Substitutions in a nanobody designed against an antibiotic biosynthesis monooxygenase

The starting design was a 126-residue nanobody whose CDR2 and CDR3 loops lay against a largely helical patch of its target, an antibiotic biosynthesis monooxygenase from an Alphaproteobacteria bacterium. Binding was never measured, and all structures and outcomes described here were computed.

Target sequence: MSCVHTAHLVLKPECIERFKARIRKHAEMCLHVEDGCLDFRTFQDREDPTRFMMFEVYADKDADTVHRNTPHFKQLRGEIDEWVTEREWWFWEEFSET

Starting design: QVQLVESGGGPVEAGGSLRLSCAASGRIDDSYLMAWFRQAPGKEREFLSVLFLKSGYTSIADSVKGRFTMSRDPAKITVYLQMNGLKPEDTAVYYCAAASKENVGDYSDESDADDWGQGTQVTVSS

Predicted structure:
């Protein structure tokens, strides 16, 4: 069963453009290096330019665990932690019809 | 260990084109990505492009987007850098690099590359 999560970030205003460039590279790494990353899309809030959401889909819980332990995940976190003022993660289960 | 051999450099007139090649051998497989960097005299190495061997996906640095294209030979692990509309500012030593997915955090960071070629000189005259 696929794992869907969303990451919700608020950036320092001066870090927005740096973050957009950096997260684009990260999405490419996830999609093209990790066998278990099925989707990785990045969104900016329509009204507050400091707010971002990453929509991520992994093949299963093992793939999600592998993602969090990749070198590219760890390096991203090390770089962006000082740019981010708020962070929240949500896990989702696909709602299917009966 | 991965061995990388670049070729295709040389002198070229401004506005001209060159195609660089990098042949990879040794312990390299689909888990690798390959990249092109360049280093102009007195400057730091500059990321140009990356190719993910498994998917064939490429990304090009903004500074050369529209002029440079990276590709690979479908039959072997050889990657190319097609350089069009060359300018004197493109004069540099061009390096091929390879990195395993297990070691790379940021494909544009030269410190993340595991293996490097010897470099090939490109000299663009006006």
């Amino acid at each position: 069963m696929s794992c869907v999560h969303t990451a919700h970030l608020v950036l320092k205003p001066e870090c927005i453009e740096r973050f957009k460039a950096r997260i684009r590279k990260h999405a490419e790494m996830c999609l093209h290096v990790e066998d278990g990353c099925l989707d990785f899309r990045t969104f900016q809030d329509r009204e507050d330019p400091t707010r971002f959401m990453m929509f991520e889909v992994y093949a299963d819980k093992d793939a999600d665990t592998v993602h969090r332990n990749t070198p590219h995940f760890k390096q991203l976190r090390g770089e962006i932690d000082e740019w981010v003022t708020e962070r929240e993660w949500w896990f989702w289960e696909e709602f299917s019809e009966t | 260990q991965v061995q990388l051999v670049e070729s295709g450099g040389g002198p070229v007139e401004a506005g001209g084109s060159l195609r660089l090649s990098c042949a990879a051998s040794g312990r390299i497989d689909d888990s690798y990505l390959m990249a092109w960097f360049r280093q102009a005299p007195g400057k730091e190495r500059e990321f140009l492009s990356v190719l993910f061997l498994k998917s064939g996906y490429t990304s090009i640095a903004d500074s050369v987007k529209g002029r440079f294209t990276m590709s690979r030979d479908p039959a072997k692990i050889t990657v190319y850098l097609q350089m069009n509309g060359l300018k004197p500012e493109d004069t540099a030593v061009y390096y091929c690099a390879a990195a395993s997915k297990e070691n790379v955090g940021d494909y544009s960071d030269e410190s993340d590359a595991d293996d490097w070629g010897q470099g090939t000189q490109v000299t663009v005259s006006s």

Residues are numbered sequentially along each chain, without an antibody numbering scheme. In the binder's CDR2, Phe52 rested against target Met29, His32 and Val33, while Lys54 formed a salt bridge with target Asp35. Binder Ser55 and Tyr57 hydrogen-bonded to target His32 and Glu28, respectively. In CDR3, Asp106 paired with target Arg22 and Lys25, Tyr107 hydrogen-bonded to target Glu28, and Ser108 to target Lys25. Binder Leu33 and Val104 touched target Met29, and binder Lys101 touched target Val33. Every substitution below was made in the binder, and each candidate was built on and compared with the best design so far.

The first candidate carried p.Ser55Thr, which was predicted to strengthen binding. Like serine, threonine lay against target His32 and hydrogen-bonded to it. Nearby, binder Phe52 gained contact with target Glu28, and binder Lys54 settled against target Asp35. The added methyl group may have steadied CDR2 while preserving the hydroxyl. Thr55 was carried forward.

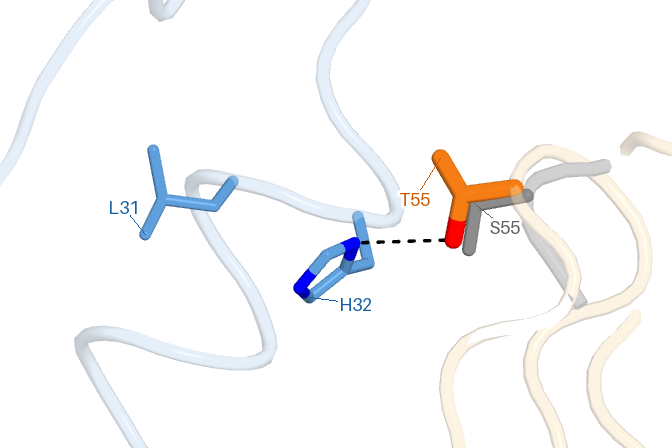
The p.Ser55Thr site with target Leu31 and His32, showing the old side chain in gray, the new one in orange and target residues in blue. These views use one predicted model apiece and draw its polar contacts as dashes; the text follows the consensus of the predictions, so the two can differ.

The substitution p.Tyr107Glu rendered the binder far less potent in the prediction. Tyrosine had lain across target Lys25, Glu28 and Met29 and hydrogen-bonded to Glu28, whereas the variant could not be placed reliably. Glutamate removed the ring and would have brought a negative charge near target Glu28, and both changes probably hurt.

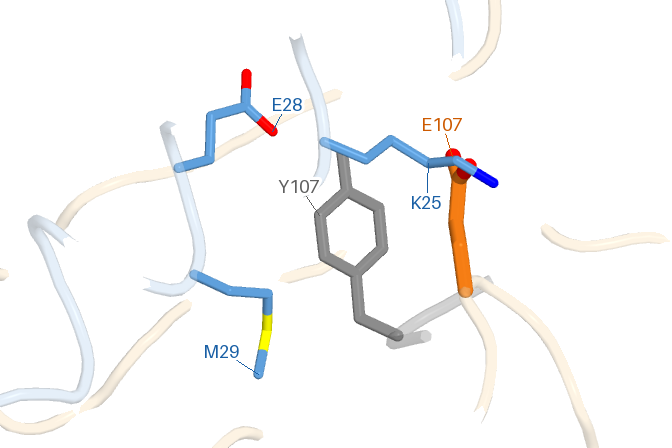
The p.Tyr107Glu variant laid onto the earlier pose, with target Lys25, Glu28 and Met29.

With p.Phe52Tyr/p.Tyr107His, the binder was expected to bind far less tightly. No dependable binding arrangement emerged. One change added a hydroxyl to the ring facing target Glu28, Met29, His32 and Val33, and the other replaced the tyrosine bonded to Glu28 with a smaller ring. This candidate alone could not separate their effects.

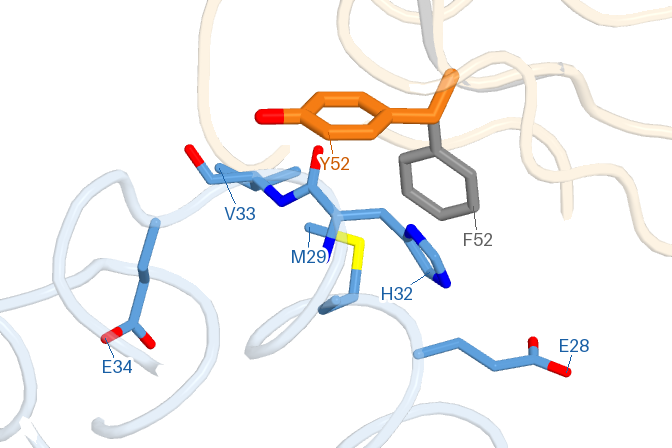
The p.Phe52Tyr substitution overlaid on the earlier pose, with target Glu28, Met29, His32, Val33 and Glu34.

The computed verdict on p.Phe52Gln was a large loss of binding. Phenylalanine had covered target Glu28, Met29, His32 and Val33, and without it the binder's position became uncertain. A flexible, polar amide was presumably a poor match for the nonpolar surface offered by methionine and valine.

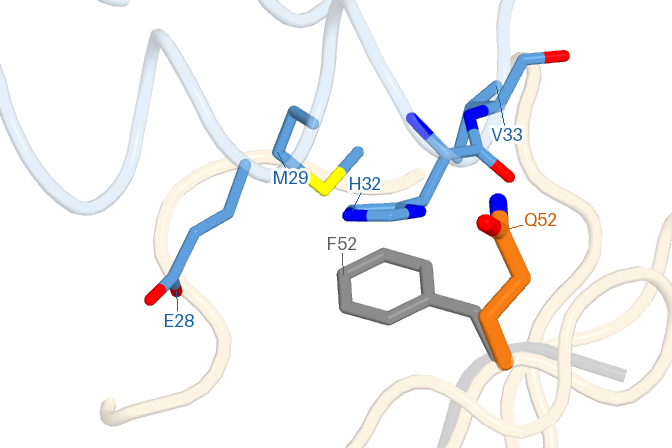
The p.Phe52Gln variant laid onto the earlier pose, with target Glu28, Met29, His32 and Val33.

The prediction for p.Tyr57Asp was that it greatly weakened binding. Tyrosine had leaned on target Glu28 and His32 and hydrogen-bonded to the former, but the variant had no well-defined fit. Aspartate was probably too short to cover that surface, and its charge may have repelled Glu28.

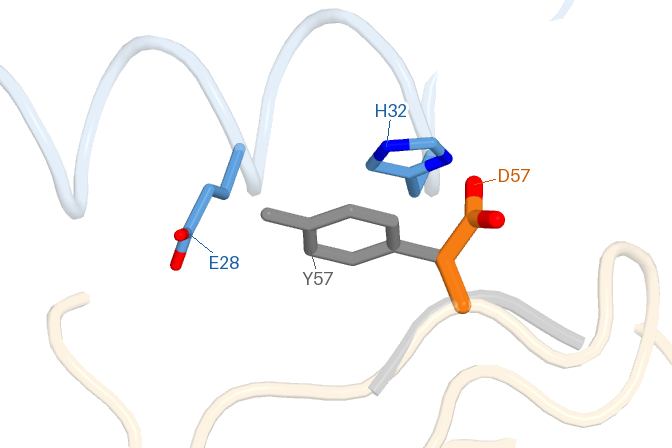
The p.Tyr57Asp variant overlaid on the earlier pose, with target Glu28 and His32.

On its own, p.Tyr107His made the modelled binder far less potent than the best design so far. Again the complex could not be modelled with confidence. Although aromatic and capable of hydrogen bonding, histidine probably lacked the reach to engage target Glu28 as tyrosine had. This substitution was enough to account for the earlier double substitution's loss, leaving the effect of p.Phe52Tyr unknown.

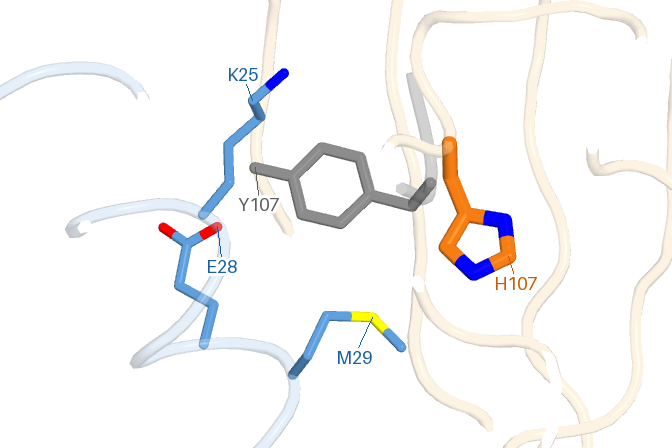
The p.Tyr107His variant laid onto the earlier pose, with target Lys25, Glu28 and Met29.

With p.Thr55Ser/p.Tyr107Phe, binding was expected to be much weaker. The candidate had no reliable placement, although restoring Ser55 left it different from the starting design only by the hydroxyl of Tyr107. The reversion presumably cost something, but the starting design had docked with serine there, which suggested that the tyrosine's hydrogen bond to target Glu28 was important.

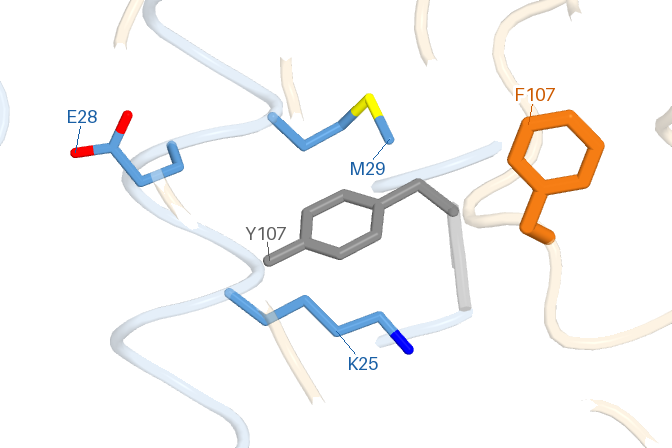
The p.Tyr107Phe site with target Lys25, Glu28 and Met29.

The predicted result of p.Ser59Arg was a gain in binding. Serine at this CDR2 position had only grazed target Glu28, whereas the longer arginine formed a salt bridge with it, apparently outweighing the nearby positive charge of target Arg24. The backbone of binder Gly105 also gained a hydrogen bond to target Gln75, while binder Leu33 and Tyr107 lost contact with target Met29. Arg59 was carried forward with Thr55.

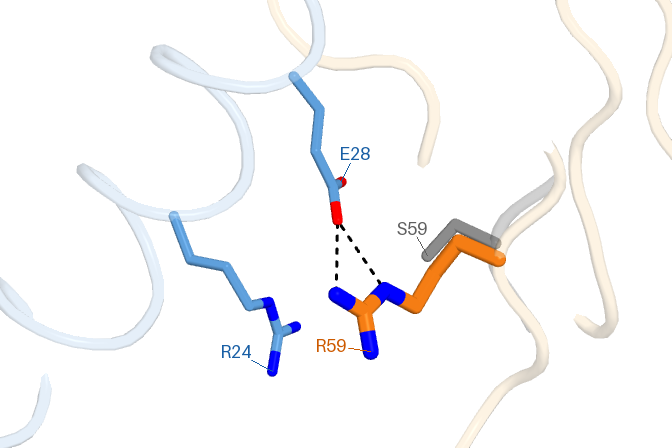
The p.Ser59Arg site with target Arg24 and Glu28.

Next, p.Ser108Val was predicted to weaken binding sharply. The serine had hydrogen-bonded to target Lys25, and the valine variant found no convincing position. Valine's branched hydrocarbon side chain cannot accept a hydrogen bond from lysine, and it may also have crowded the loop.

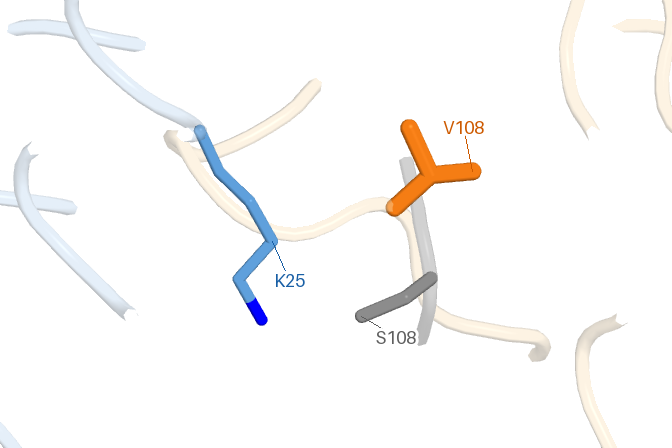
The p.Ser108Val variant overlaid on the earlier pose, with target Lys25.

The pair p.Lys101Val/p.Asp112Arg rendered the binder more potent in the prediction. Lys101 had touched target Val33, and Val101 lay against both Met29 and Val33, a plausible match of nonpolar surfaces. Binder residue 112 only brushed target Gln75 before and after. Binder Lys54 lost its close packing with target Asp35 but kept the salt bridge, and binder Gly105 lost a backbone hydrogen bond to target Arg22. Neither substitution was tested alone, so neither could be given the credit. Both were carried forward.

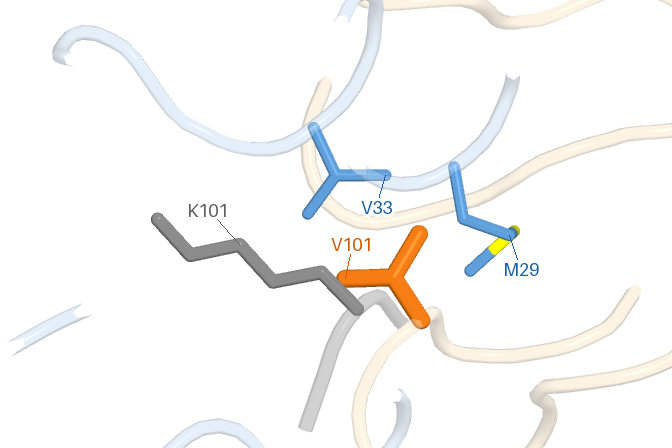
The p.Lys101Val site with target Met29 and Val33.

With p.Asn103Arg/p.Tyr107Arg, the binder was expected to hold the target far less tightly. Asn103 had made a backbone hydrogen bond to target Gln75, and Tyr107 had still engaged target Lys25 and Glu28. The variant's placement was unreliable. Losing the tyrosine fitted the earlier results, but the contribution of Arg103 remained unknown.

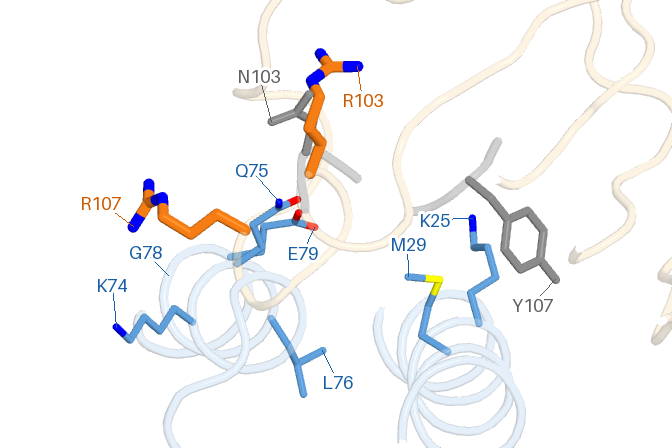
The p.Asn103Arg/p.Tyr107Arg variant laid onto the earlier pose, with target residues including Lys25, Met29, Gln75 and Glu79.

The computed outcome of p.Phe52Leu/p.Tyr107Val was a large loss of binding. Both aromatic rings that had rested on the target helix around Glu28 gave way to smaller aliphatic groups, and no trustworthy complex resulted. Hydrophobic character alone seemed insufficient for at least one of these positions.

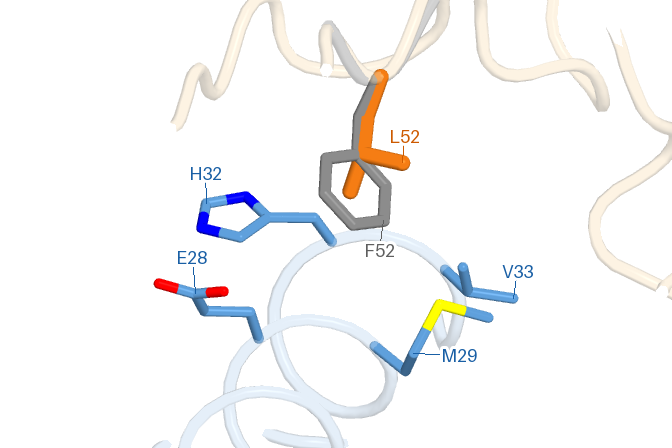
The p.Phe52Leu substitution overlaid on the earlier pose, with target Glu28, Met29, His32 and Val33.

The expectation for p.Thr55Arg was weaker binding. Arginine formed a salt bridge with target Asp35 and a hydrogen bond to the backbone of target Leu31, but gave up threonine's contacts with His32. Binder Phe52 also lost contact with target Glu28. The new polar interactions apparently did not repay the loss of a compact fit at His32, and Thr55 was retained.

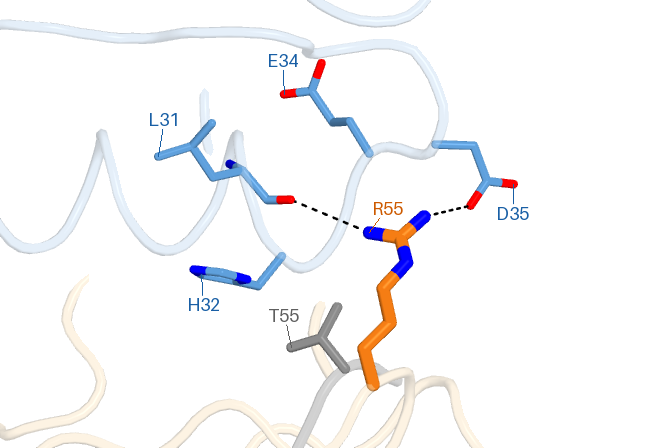
The p.Thr55Arg site with target Leu31, His32, Glu34 and Asp35.

The substitution p.Glu102Leu left the binder's predicted potency about the same. Glutamate had made only glancing contact with target Pro71 and Gln75, and leucine merely skimmed Pro71. The position was probably too peripheral for its charge to matter much, and the substitution was not kept.

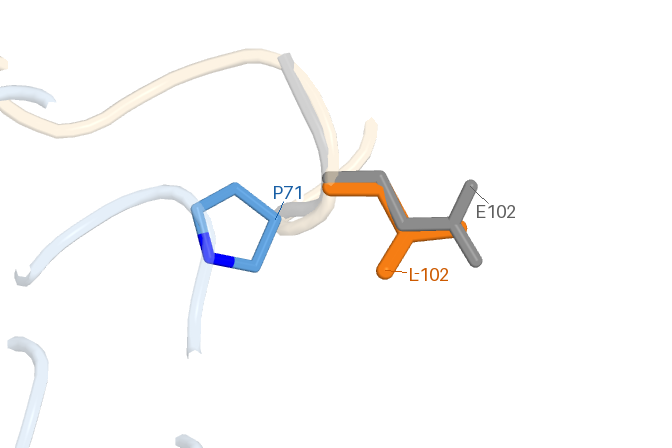
The p.Glu102Leu site with target Pro71.

With p.Arg59His, the binder was expected to bind much less tightly. Histidine touched and hydrogen-bonded to target Arg24, removing the close approach of like charges, but the salt bridge to target Glu28 disappeared. Together with the result for serine, this suggested that reaching Glu28 with a positive charge mattered more than accommodating Arg24.

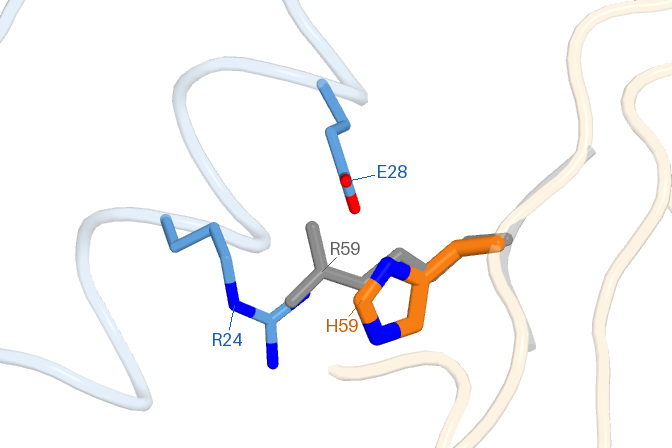
The p.Arg59His site with target Arg24 and Glu28.

The modelled effect of p.Gly105Phe was a large loss of binding. The new ring lay against target Pro71 and Gln75, but the backbone hydrogen bonds from binder positions 103 and 105 to Gln75 were lost. Binder Asp106 drew away from target Arg22 and Glu79, while binder Lys54 regained close contact with target Asp35. The bulky side chain probably displaced a stretch of CDR3 that glycine had allowed to sit close to the target.

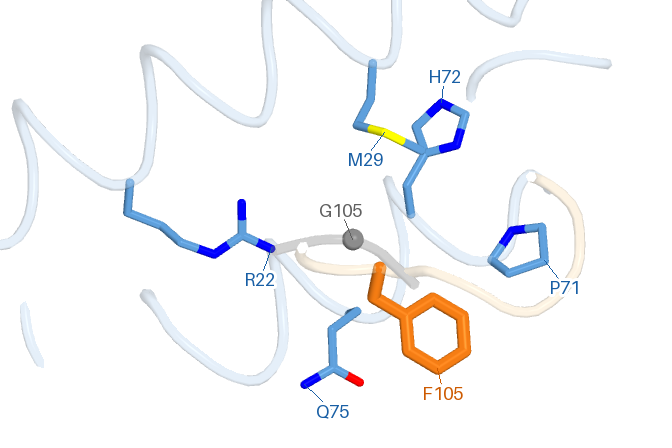
The p.Gly105Phe site with target Arg22, Met29, Pro71, His72 and Gln75.

The substitution p.Lys54Ser was predicted to weaken binding greatly. Lysine had run alongside target Val33 and paired with target Asp35, whereas the variant could not be positioned with any assurance. Short, uncharged serine could presumably replace neither interaction.

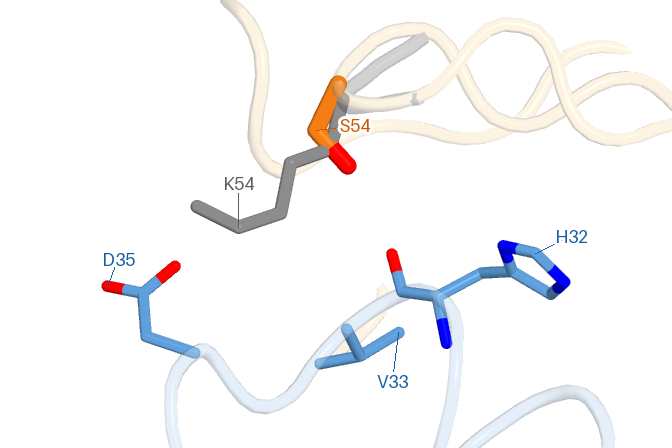
The p.Lys54Ser variant laid onto the earlier pose, with target His32, Val33 and Asp35.

The substitution p.Asp106Gln made the modelled binder far less potent. Aspartate had nestled against target Arg22 and Lys25, forming a salt bridge with Lys25 despite the nearby negative charge of target Glu79. The glutamine variant had no clear binding mode, suggesting that attraction to the basic residues was worth more than relief from that repulsion.

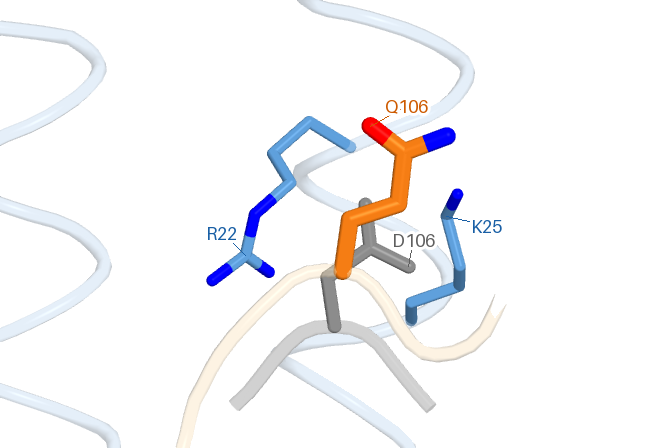
The p.Asp106Gln variant overlaid on the earlier pose, with target Arg22 and Lys25.

The best design overall carried p.Ser55Thr/p.Ser59Arg/p.Lys101Val/p.Asp112Arg. It was predicted to bind far better than the starting design, and its interface was modelled with confidence.

Final design: QVQLVESGGGPVEAGGSLRLSCAASGRIDDSYLMAWFRQAPGKEREFLSVLFLKTGYTRIADSVKGRFTMSRDPAKITVYLQMNGLKPEDTAVYYCAAASVENVGDYSDESRADDWGQGTQVTVSS

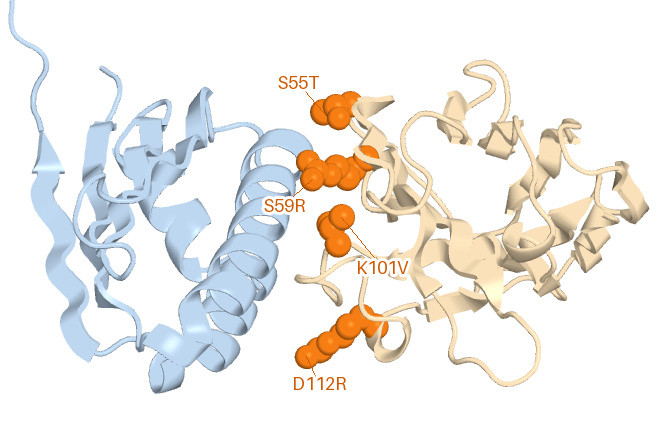
The final complex, with the target in pale blue, the binder in pale orange and the side chains that differ from the start as orange spheres.

Taken together, the predictions favored a binder that covered the target helix from Lys25 to Val33 with aromatic side chains. Binder Phe52 supplied a nonpolar ring over target Met29, His32 and Val33, while binder Tyr57 and Tyr107 combined rings with hydrogen bonds to target Glu28. Around them, the predictions favored complementary charges: binder Lys54 for target Asp35, binder Arg59 for target Glu28, and binder Asp106 for target Lys25. Small hydroxyl-bearing residues suited binder positions 55 and 108, with threonine preferred at 55, and glycine suited position 105, where the backbone met target Gln75. Binder Val101 and Arg112 were favored as a pair, and position 102 tolerated leucine. The changes to avoid, by these predictions, were replacing Tyr107 even conservatively, trading the other rings for polar side chains, neutralizing the salt bridges, and putting bulky residues at 55 or 105, even when they made new contacts.